Binding this site on a bacterial 3-hydroxyacyl-ACP dehydratase means satisfying two kinds of chemistry at once. Exposed strand edges offer backbone groups that need hydrogen-bond partners, while the neighboring helices and loops mix nonpolar side chains with charged ones that are costly to strip of water. The structures and binding outcomes described here are all computed, with no affinity measurements behind them.

Target sequence: MDIEKLIPHRDRMKLIDEVLDINADKVTTSARVSDKWPLYQEGFVDPIVLIEIVAQTAAAHIRWKKGVDKGGGGGWLVGIKSADFFLDRIPLYTELITSVIPLSSAENYNVIEGTVMAGKDILGRVRIQVFRSEY

Starting sequence of the 64-residue binder: SISFELTKEEAIQLIKETKQILKDNGGDIDAAAEYYSKKLAKKVKNSEKKELLAGLLLFLFFFN

The predicted pose of the binder on its target:
Amino acid sequence: MDIEKLIPHRDRMKLIDEVLDINADKVTTSARVSDKWPLYQEGFVDPIVLIEIVAQTAAAHIRWKKGVDKGGGGGWLVGIKSADFFLDRIPLYTELITSVIPLSSAENYNVIEGTVMAGKDILGRVRIQVFRSEY
Amino acid sequence: SISFELTKEEAIQLIKETKQILKDNGGDIDAAAEYYSKKLAKKVKNSEKKELLAGLLLFLFFFN
């Protein structure tokens, strides 16, 4: 599935390279750390970037569930419930696999959890709140 | 650790303001993103990386 049909981010702002799997319950994406990424410095990126990776992956999931041909509204980051990082920095060219699952849902308000892996190692776990606005 | 949360009322208001900025600036997504991200960053609790997060949050929302 083409990620650019699911999120508006482009160029250095698009951190997600590919959707690996997607269904109603879960989405998995891949991304390779690039020297064009935000928070890149001297061969590494700051792990806070994992929040953005989870957010873009969640955006793709929400857009996919709505249908790519349907207009209106948008999804908005309105909270970070937790962001846990298990390393101090992430090397250039690291292949990141991100899985996002919904944790709870109310009318226009979703909590989602993202887990970012490199190989078998968990690099971060992020829980964010997204508000879907029709306005 | 990093955390923040807007109430539903705060979210609705911020989204309204951001959409107005987008309209007033000819659809300039970067201007709208900057406004939204700066407002969110002010809500962040107990983070020594607040300014880095503000820079990152320019990339954390999406539109249709």

All mutations are in the binder. Each step is built on and compared with the reference, the best design up to that point.

## Step 1: positions 30 and 52

Should aspartate 30 to glutamate and leucine 52 to lysine be adopted, the target is predicted to be held more tightly. In helix 2, Asp30 has no persistent contact, whereas the longer Glu30 reaches target Arg12 to form a salt bridge and lies against Met13. In helix 3, Lys52 keeps the leucine's contact with target Leu39, adds Ile48 and pairs with Asp46, replacing binder Lys49 in that salt bridge. Lysine plausibly suits this mixed patch because it has a nonpolar stem and a charged tip. Both mutations enter the reference, their separate contributions unknown.

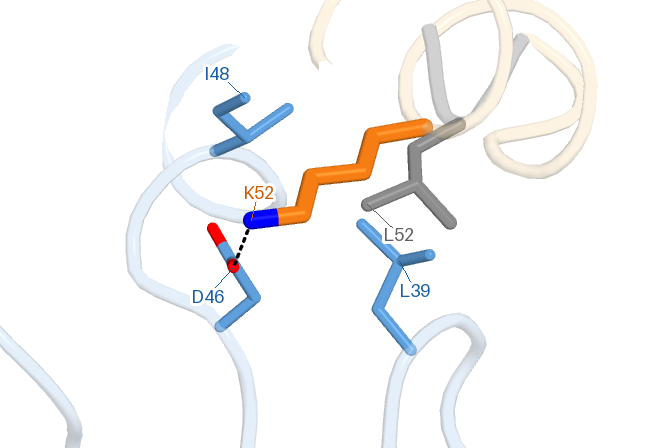
Leucine 52 to lysine beside target Leu39, Asp46 and Ile48, with the old side chain gray, the new one orange and target residues blue. The close-ups each come from a single predicted structure, whose polar contacts are dashed; the discussion ignores those that don't recur across predictions.

## Step 2: positions 2 and 53

With isoleucine 2 to threonine and leucine 53 to glutamine, the binder is expected to grip the target far worse. In the reference, Ile2 in the N-terminal loop rests on target Ile48, and Leu53 in helix 3 grazes Ile48 and Ile51. Polar groups may be unwelcome on this greasy patch, but the variant cannot be placed reliably, so its contacts are unknown. Neither mutation is kept.

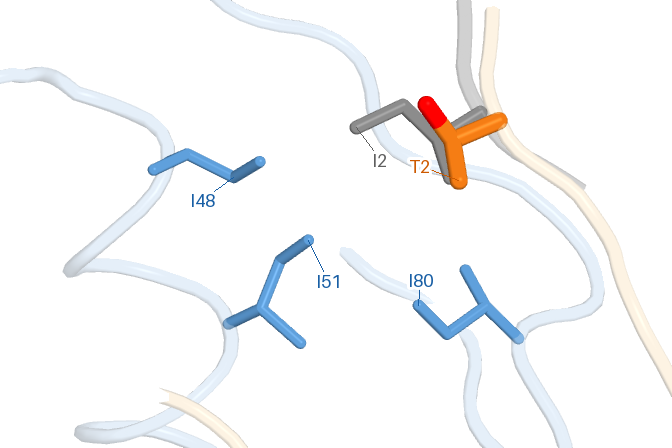
Isoleucine 2 to threonine, with target Ile48, Ile51 and Ile80.

## Step 3: positions 2 and 53

Carrying isoleucine 2 to valine and leucine 53 to tryptophan, the binder falls far below the reference in predicted binding. The shorter Val2 leaves target Ile48 and only brushes Ile80, Ser82 and Ala83, while Trp53 covers Ile48, Ile51 and Ile80. Binder Lys52 and Leu56 lose target Leu39 and Val49, respectively, so the large ring may disturb neighboring packing. The pair is discarded.

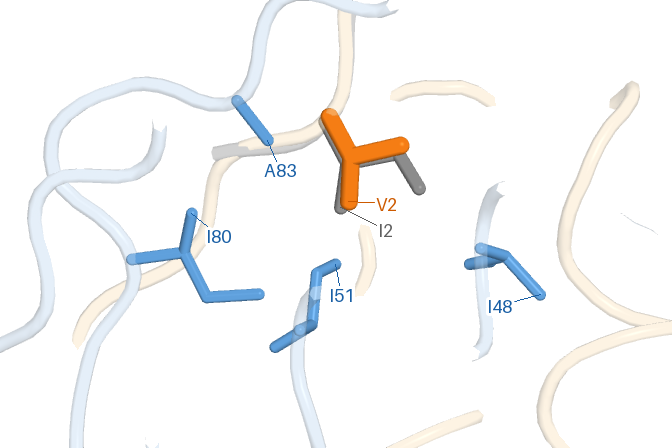
Isoleucine 2 to valine, with target Ile48, Ile51, Ile80 and Ala83.

## Step 4: positions 36 and 58

Against the target, the form with tyrosine 36 to isoleucine and leucine 58 to histidine is predicted to perform far worse than the reference. Tyr36 in helix 2 lies on target Trp76 and hydrogen-bonds to the Leu77 backbone. Isoleucine has no hydroxyl for that bond and hardly reaches Trp76. In the loop after helix 3, His58 gives up the leucine's contact with target Glu52 and only skims Met13. Either loss could matter, and the reference stands.

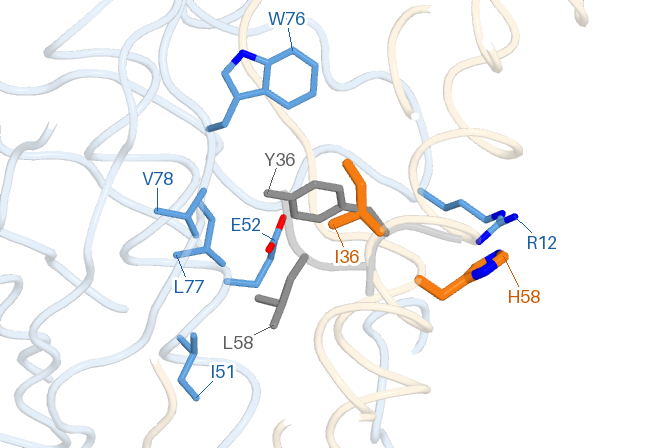
Tyrosine 36 to isoleucine and leucine 58 to histidine, near target Glu52, Trp76 and Leu77.

## Step 5: positions 15 and 60

The binder bearing isoleucine 15 to leucine and leucine 60 to isoleucine is modelled to stick far less well than the reference. In helix 1, Leu15 retains target Trp76 but loses Phe131. In the loop, Leu60 contacts target Ala55, Ala59, Trp76 and Leu77, of which Ile60 retains only Trp76. Both mutations merely move a branch point, which suggests that shape matters here beyond hydrophobicity. Neither is retained.

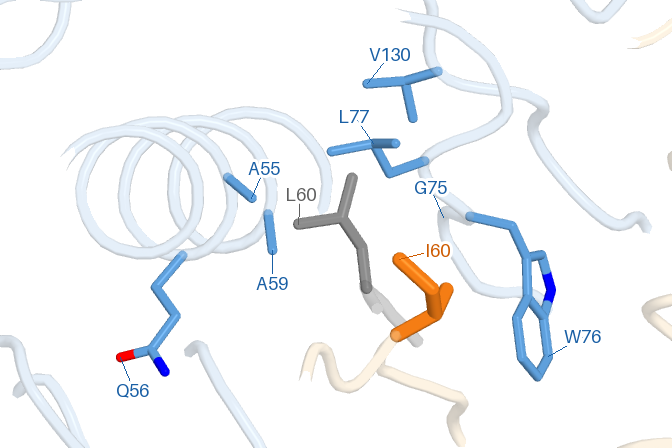
Leucine 60 to isoleucine, with target Ala55, Ala59, Trp76 and Leu77.

## Step 6: positions 8 and 49

Should lysine 8 to asparagine and lysine 49 to glutamate be adopted, the target is expected to be held about equally tightly. Lys8 in helix 1 scarcely meets target Tyr109, whereas the Asn8 amide hydrogen-bonds to it. Position 49 in helix 3 only grazes target Ile48 with either charge. Lost contacts of binder Ile29 and Lys52 may offset the new bond. The reference is unchanged.

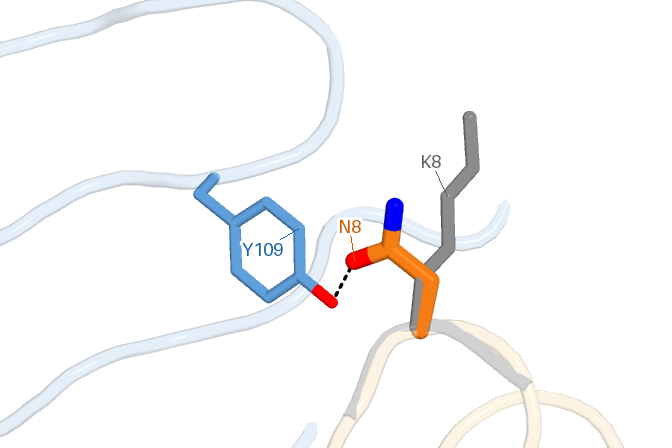
Lysine 8 to asparagine beside target Tyr109.

## Step 7: positions 60 and 62

With leucine 60 to tyrosine and phenylalanine 62 to leucine, the predicted grip is about the same. Tyr60 keeps target Trp76, loses Ala55, Ala59 and Leu77, and gains a backbone hydrogen bond to His9. In the C-terminal strand, Leu62 trades the phenylalanine's contacts with target Arg63 and Gly74 for Trp76. These new interactions may compensate for the old, but the pair is not carried forward.

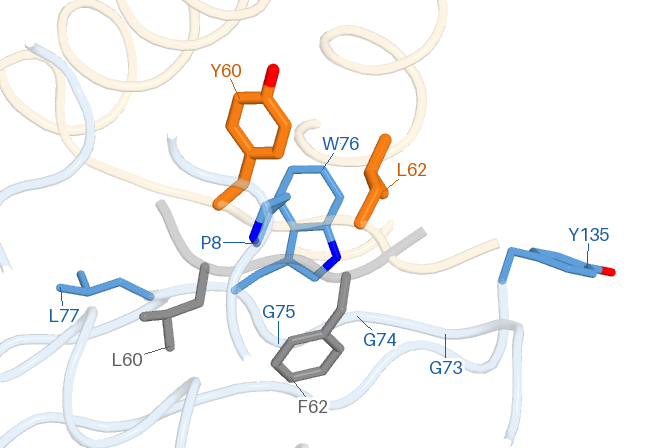
Leucine 60 to tyrosine and phenylalanine 62 to leucine, near target Gly74, Trp76 and Leu77.

## Step 8: positions 56 and 61

Carrying leucine 56 to tyrosine and phenylalanine 61 to asparagine, the binder is predicted to underperform the reference by a wide margin. Leu56 in the loop nestles among target Pro38, Leu39, Ile48, Val49 and Glu52, but the bulkier tyrosine keeps only Leu39. Phe61 in the strand lies on target Gly74 and Trp76 and shares a backbone hydrogen bond with Gly75, while the small, polar Asn61 makes only glancing contacts. Both positions probably lose nonpolar burial, and both mutations are dropped.

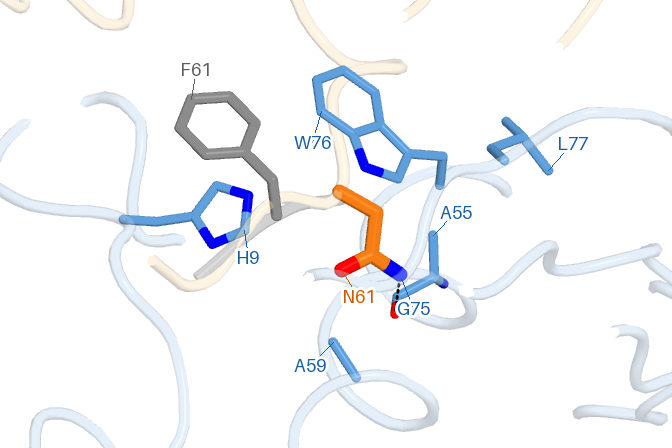
Phenylalanine 61 to asparagine near target Gly75 and Trp76, with the old binder laid onto the new pose.

## Step 9: positions 60 and 64

Against the target, the form with leucine 60 to phenylalanine and asparagine 64 to aspartate is computed to perform on a par with the reference. Phe60 retains only target Trp76, as Ile60 does, so losing the leucine's other contacts need not be costly. At the C-terminus, Asp64 shifts from target Gly71 to Gly72 and hydrogen-bonds to its backbone. That bond or the broad aromatic ring may compensate. The reference stays.

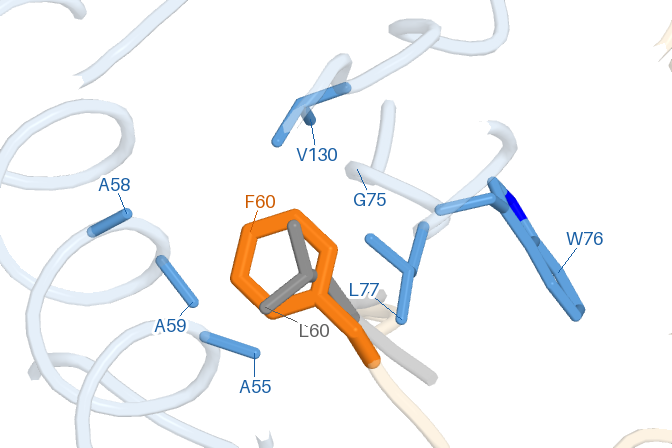
Leucine 60 to phenylalanine, with target Ala55, Ala59, Trp76 and Leu77.

## Step 10: positions 4 and 5

The binder bearing phenylalanine 4 to isoleucine and glutamate 5 to lysine is predicted to stick less well than the reference. In the N-terminal loop, Ile4 preserves the backbone hydrogen bond with target Ile80 but no longer covers Gly79, a flat spot suited to a ring. Lys5 loses the glutamate's hydrogen bond to target Gln129 and may be repelled by target Lys81. Neither is kept.

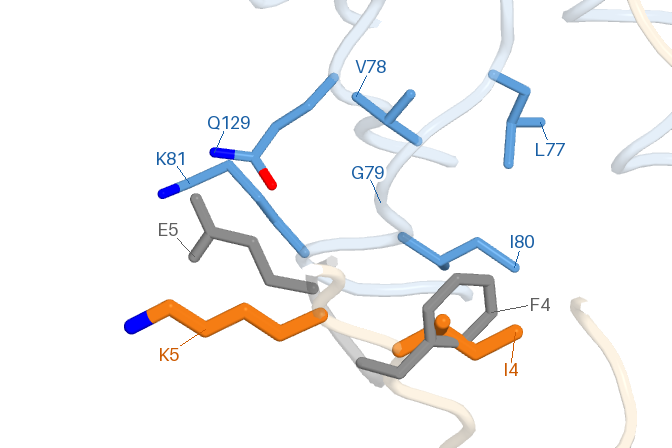
Phenylalanine 4 to isoleucine and glutamate 5 to lysine, near target Gly79, Ile80, Lys81 and Gln129.

## Step 11: positions 30 and 60

Should glutamate 30 to aspartate and leucine 60 to valine be adopted, the target is expected to be held more weakly. Asp30, a methylene shorter, loses the salt bridge to target Arg12 and hardly meets Met13, which binder Ile29 also leaves. Val60 retains only target Trp76. Reduced reach at either position could account for the result, and the pair is set aside.

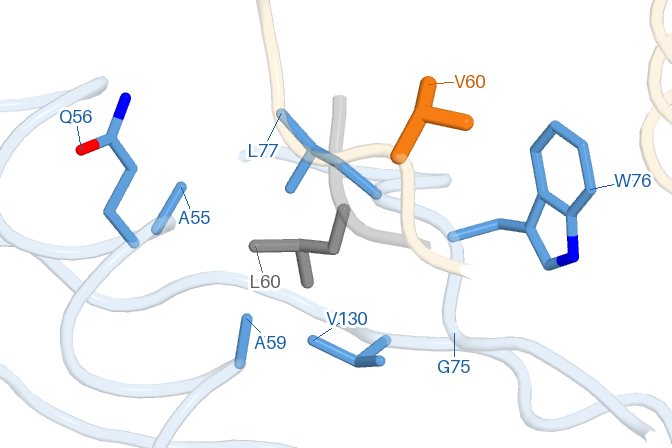
Leucine 60 to valine, with target Ala55, Ala59, Trp76 and Leu77.

## Step 12: positions 3 and 57

With serine 3 to glutamate and leucine 57 to histidine, the binder is predicted to grip the target better. In the N-terminal loop, Ser3 only brushes the target strand, whereas Glu3 lies against its Lys81 and Ser82, plausibly helped by the lysine's opposite charge. His57, in the loop after helix 3, preserves contact with target Met13 and adds a backbone hydrogen bond to Glu52. Although binder Glu5 loses its bond to target Gln129, the pair enters the reference.

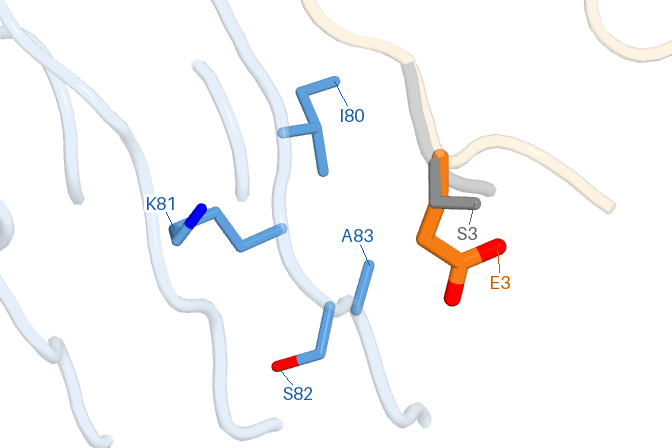
Serine 3 to glutamate beside target Lys81 and Ser82.

## Step 13: positions 8 and 56

Carrying lysine 8 to glutamate and leucine 56 to isoleucine, the binder underperforms the reference in predicted binding. Position 8 remains at the fringe, near target Tyr109. Ile56 keeps target Pro38, Leu39 and Ile48 but loses Val49, and binder His57 leaves target Met13. Branching closer to the backbone may fit this hollow less well, although the charge reversal could also contribute. Both are dropped.

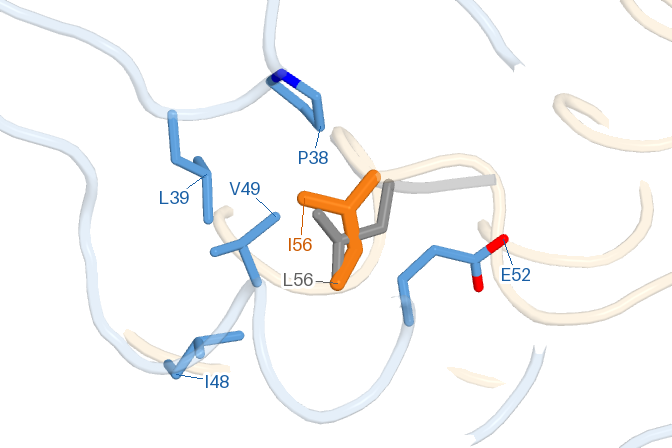
Leucine 56 to isoleucine, with target Pro38, Leu39, Ile48 and Val49.

## Step 14: positions 22 and 63

Against the target, the form with leucine 22 to serine and phenylalanine 63 to asparagine is predicted to perform better than the reference. Position 22 in helix 1 has no lasting target contact either way, so contacts cannot explain any effect it has. In the strand, Phe63 only skims target Arg63, whereas Asn63 forms a backbone hydrogen bond with Gly73. The smaller side chain may let the main chains approach. Binder Tyr36, Leu56 and Phe59 also gain contacts, and both mutations join the reference.

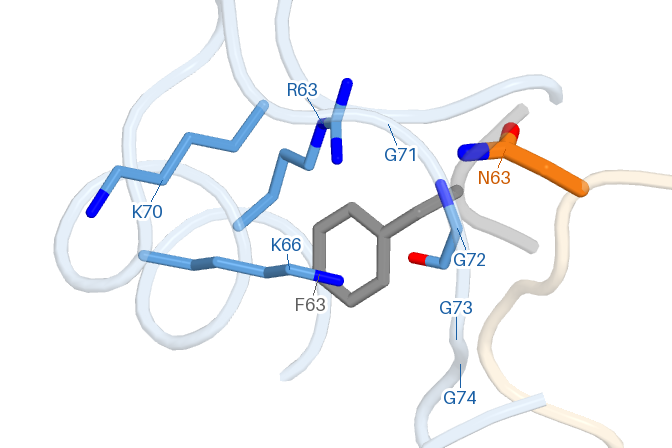
Phenylalanine 63 to asparagine, near target Arg63 and Gly73.

## Step 15: positions 6 and 60

The binder bearing leucine 6 to glycine and leucine 60 to proline is expected to stick far less well than the reference. In the N-terminal loop, Gly6 keeps the backbone hydrogen bond with target Val78 and adds one to Tyr109, but has no side chain to cover Val78. Pro60 exchanges target Ala55, Ala59, Gly75, Leu77 and Val130 for Trp76 alone. Glycine loosens a backbone and proline restricts it, so altered conformation may compound the lost packing. The reference stands.

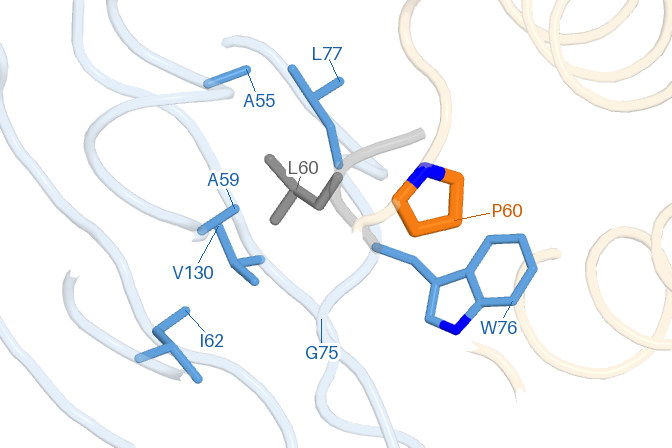
Leucine 60 to proline, with target Ala55, Ala59, Trp76, Leu77 and Val130.

## Step 16: positions 2 and 30

Should isoleucine 2 to leucine and glutamate 30 to aspartate be adopted, the target is predicted to be held more weakly. Leu2 keeps target Ile48 and adds Phe85, while binder Glu3 shifts from target Ile80 to Lys81. Asp30 largely loses the glutamate's contact with target Met13. Aspartate also accompanies the decline in step 11, which points to position 30 without isolating it. Neither mutation is kept.

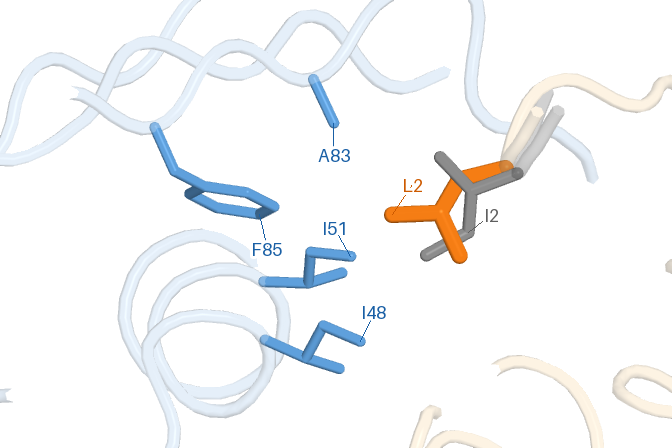
Isoleucine 2 to leucine, with target Ile48 and Phe85.

## What the target asks of a binder

The best design is that of step 14, which combines Glu3, Ser22, Glu30, Lys52, His57 and Asn63. It is predicted to bind far better than the starting binder, with a confidently modelled interface.

Final sequence: SIEFELTKEEAIQLIKETKQISKDNGGDIEAAAEYYSKKLAKKVKNSEKKEKLAGLHLFLFFNN

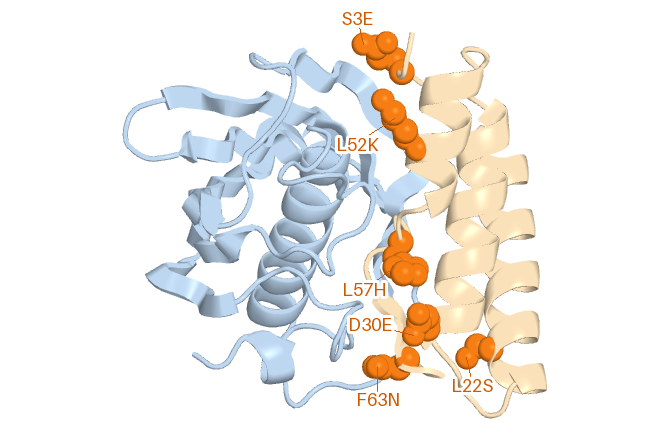
The final complex, with the target pale blue, the binder pale orange and side chains that differ from the start as orange spheres.

Because mutations come in pairs, preferences at single positions are inferences. The predictions favor backbone pairing at both ends of the binder: Phe4 and Leu6 with target Ile80 and Val78, and Phe61 and Asn63 with target Gly75 and Gly73. They also favor close-fitting nonpolar side chains, with binder Ile2 on target Ile48, Ile15 across target Trp76 and Phe131, and Leu56 in the hollow by target Leu39 and Val49. Binder Tyr36 supplies both a ring for target Trp76 and a hydroxyl for the Leu77 backbone. Position 60 appears to accept leucine or an aromatic ring.

Around this core, the predictions favor polar residues with sufficient reach: binder Lys52 at target Asp46, Glu30 at target Met13, and Glu3 and Glu5 along the target strand bearing Lys81. Binder His57 accompanies a backbone bond to target Glu52. The changes to avoid are those seen in designs predicted to bind worse, chiefly isoleucine, valine or proline at position 60, aspartate at 30, replacement of Ile2 or Leu56, and removal of the rings at 4, 36 and 61.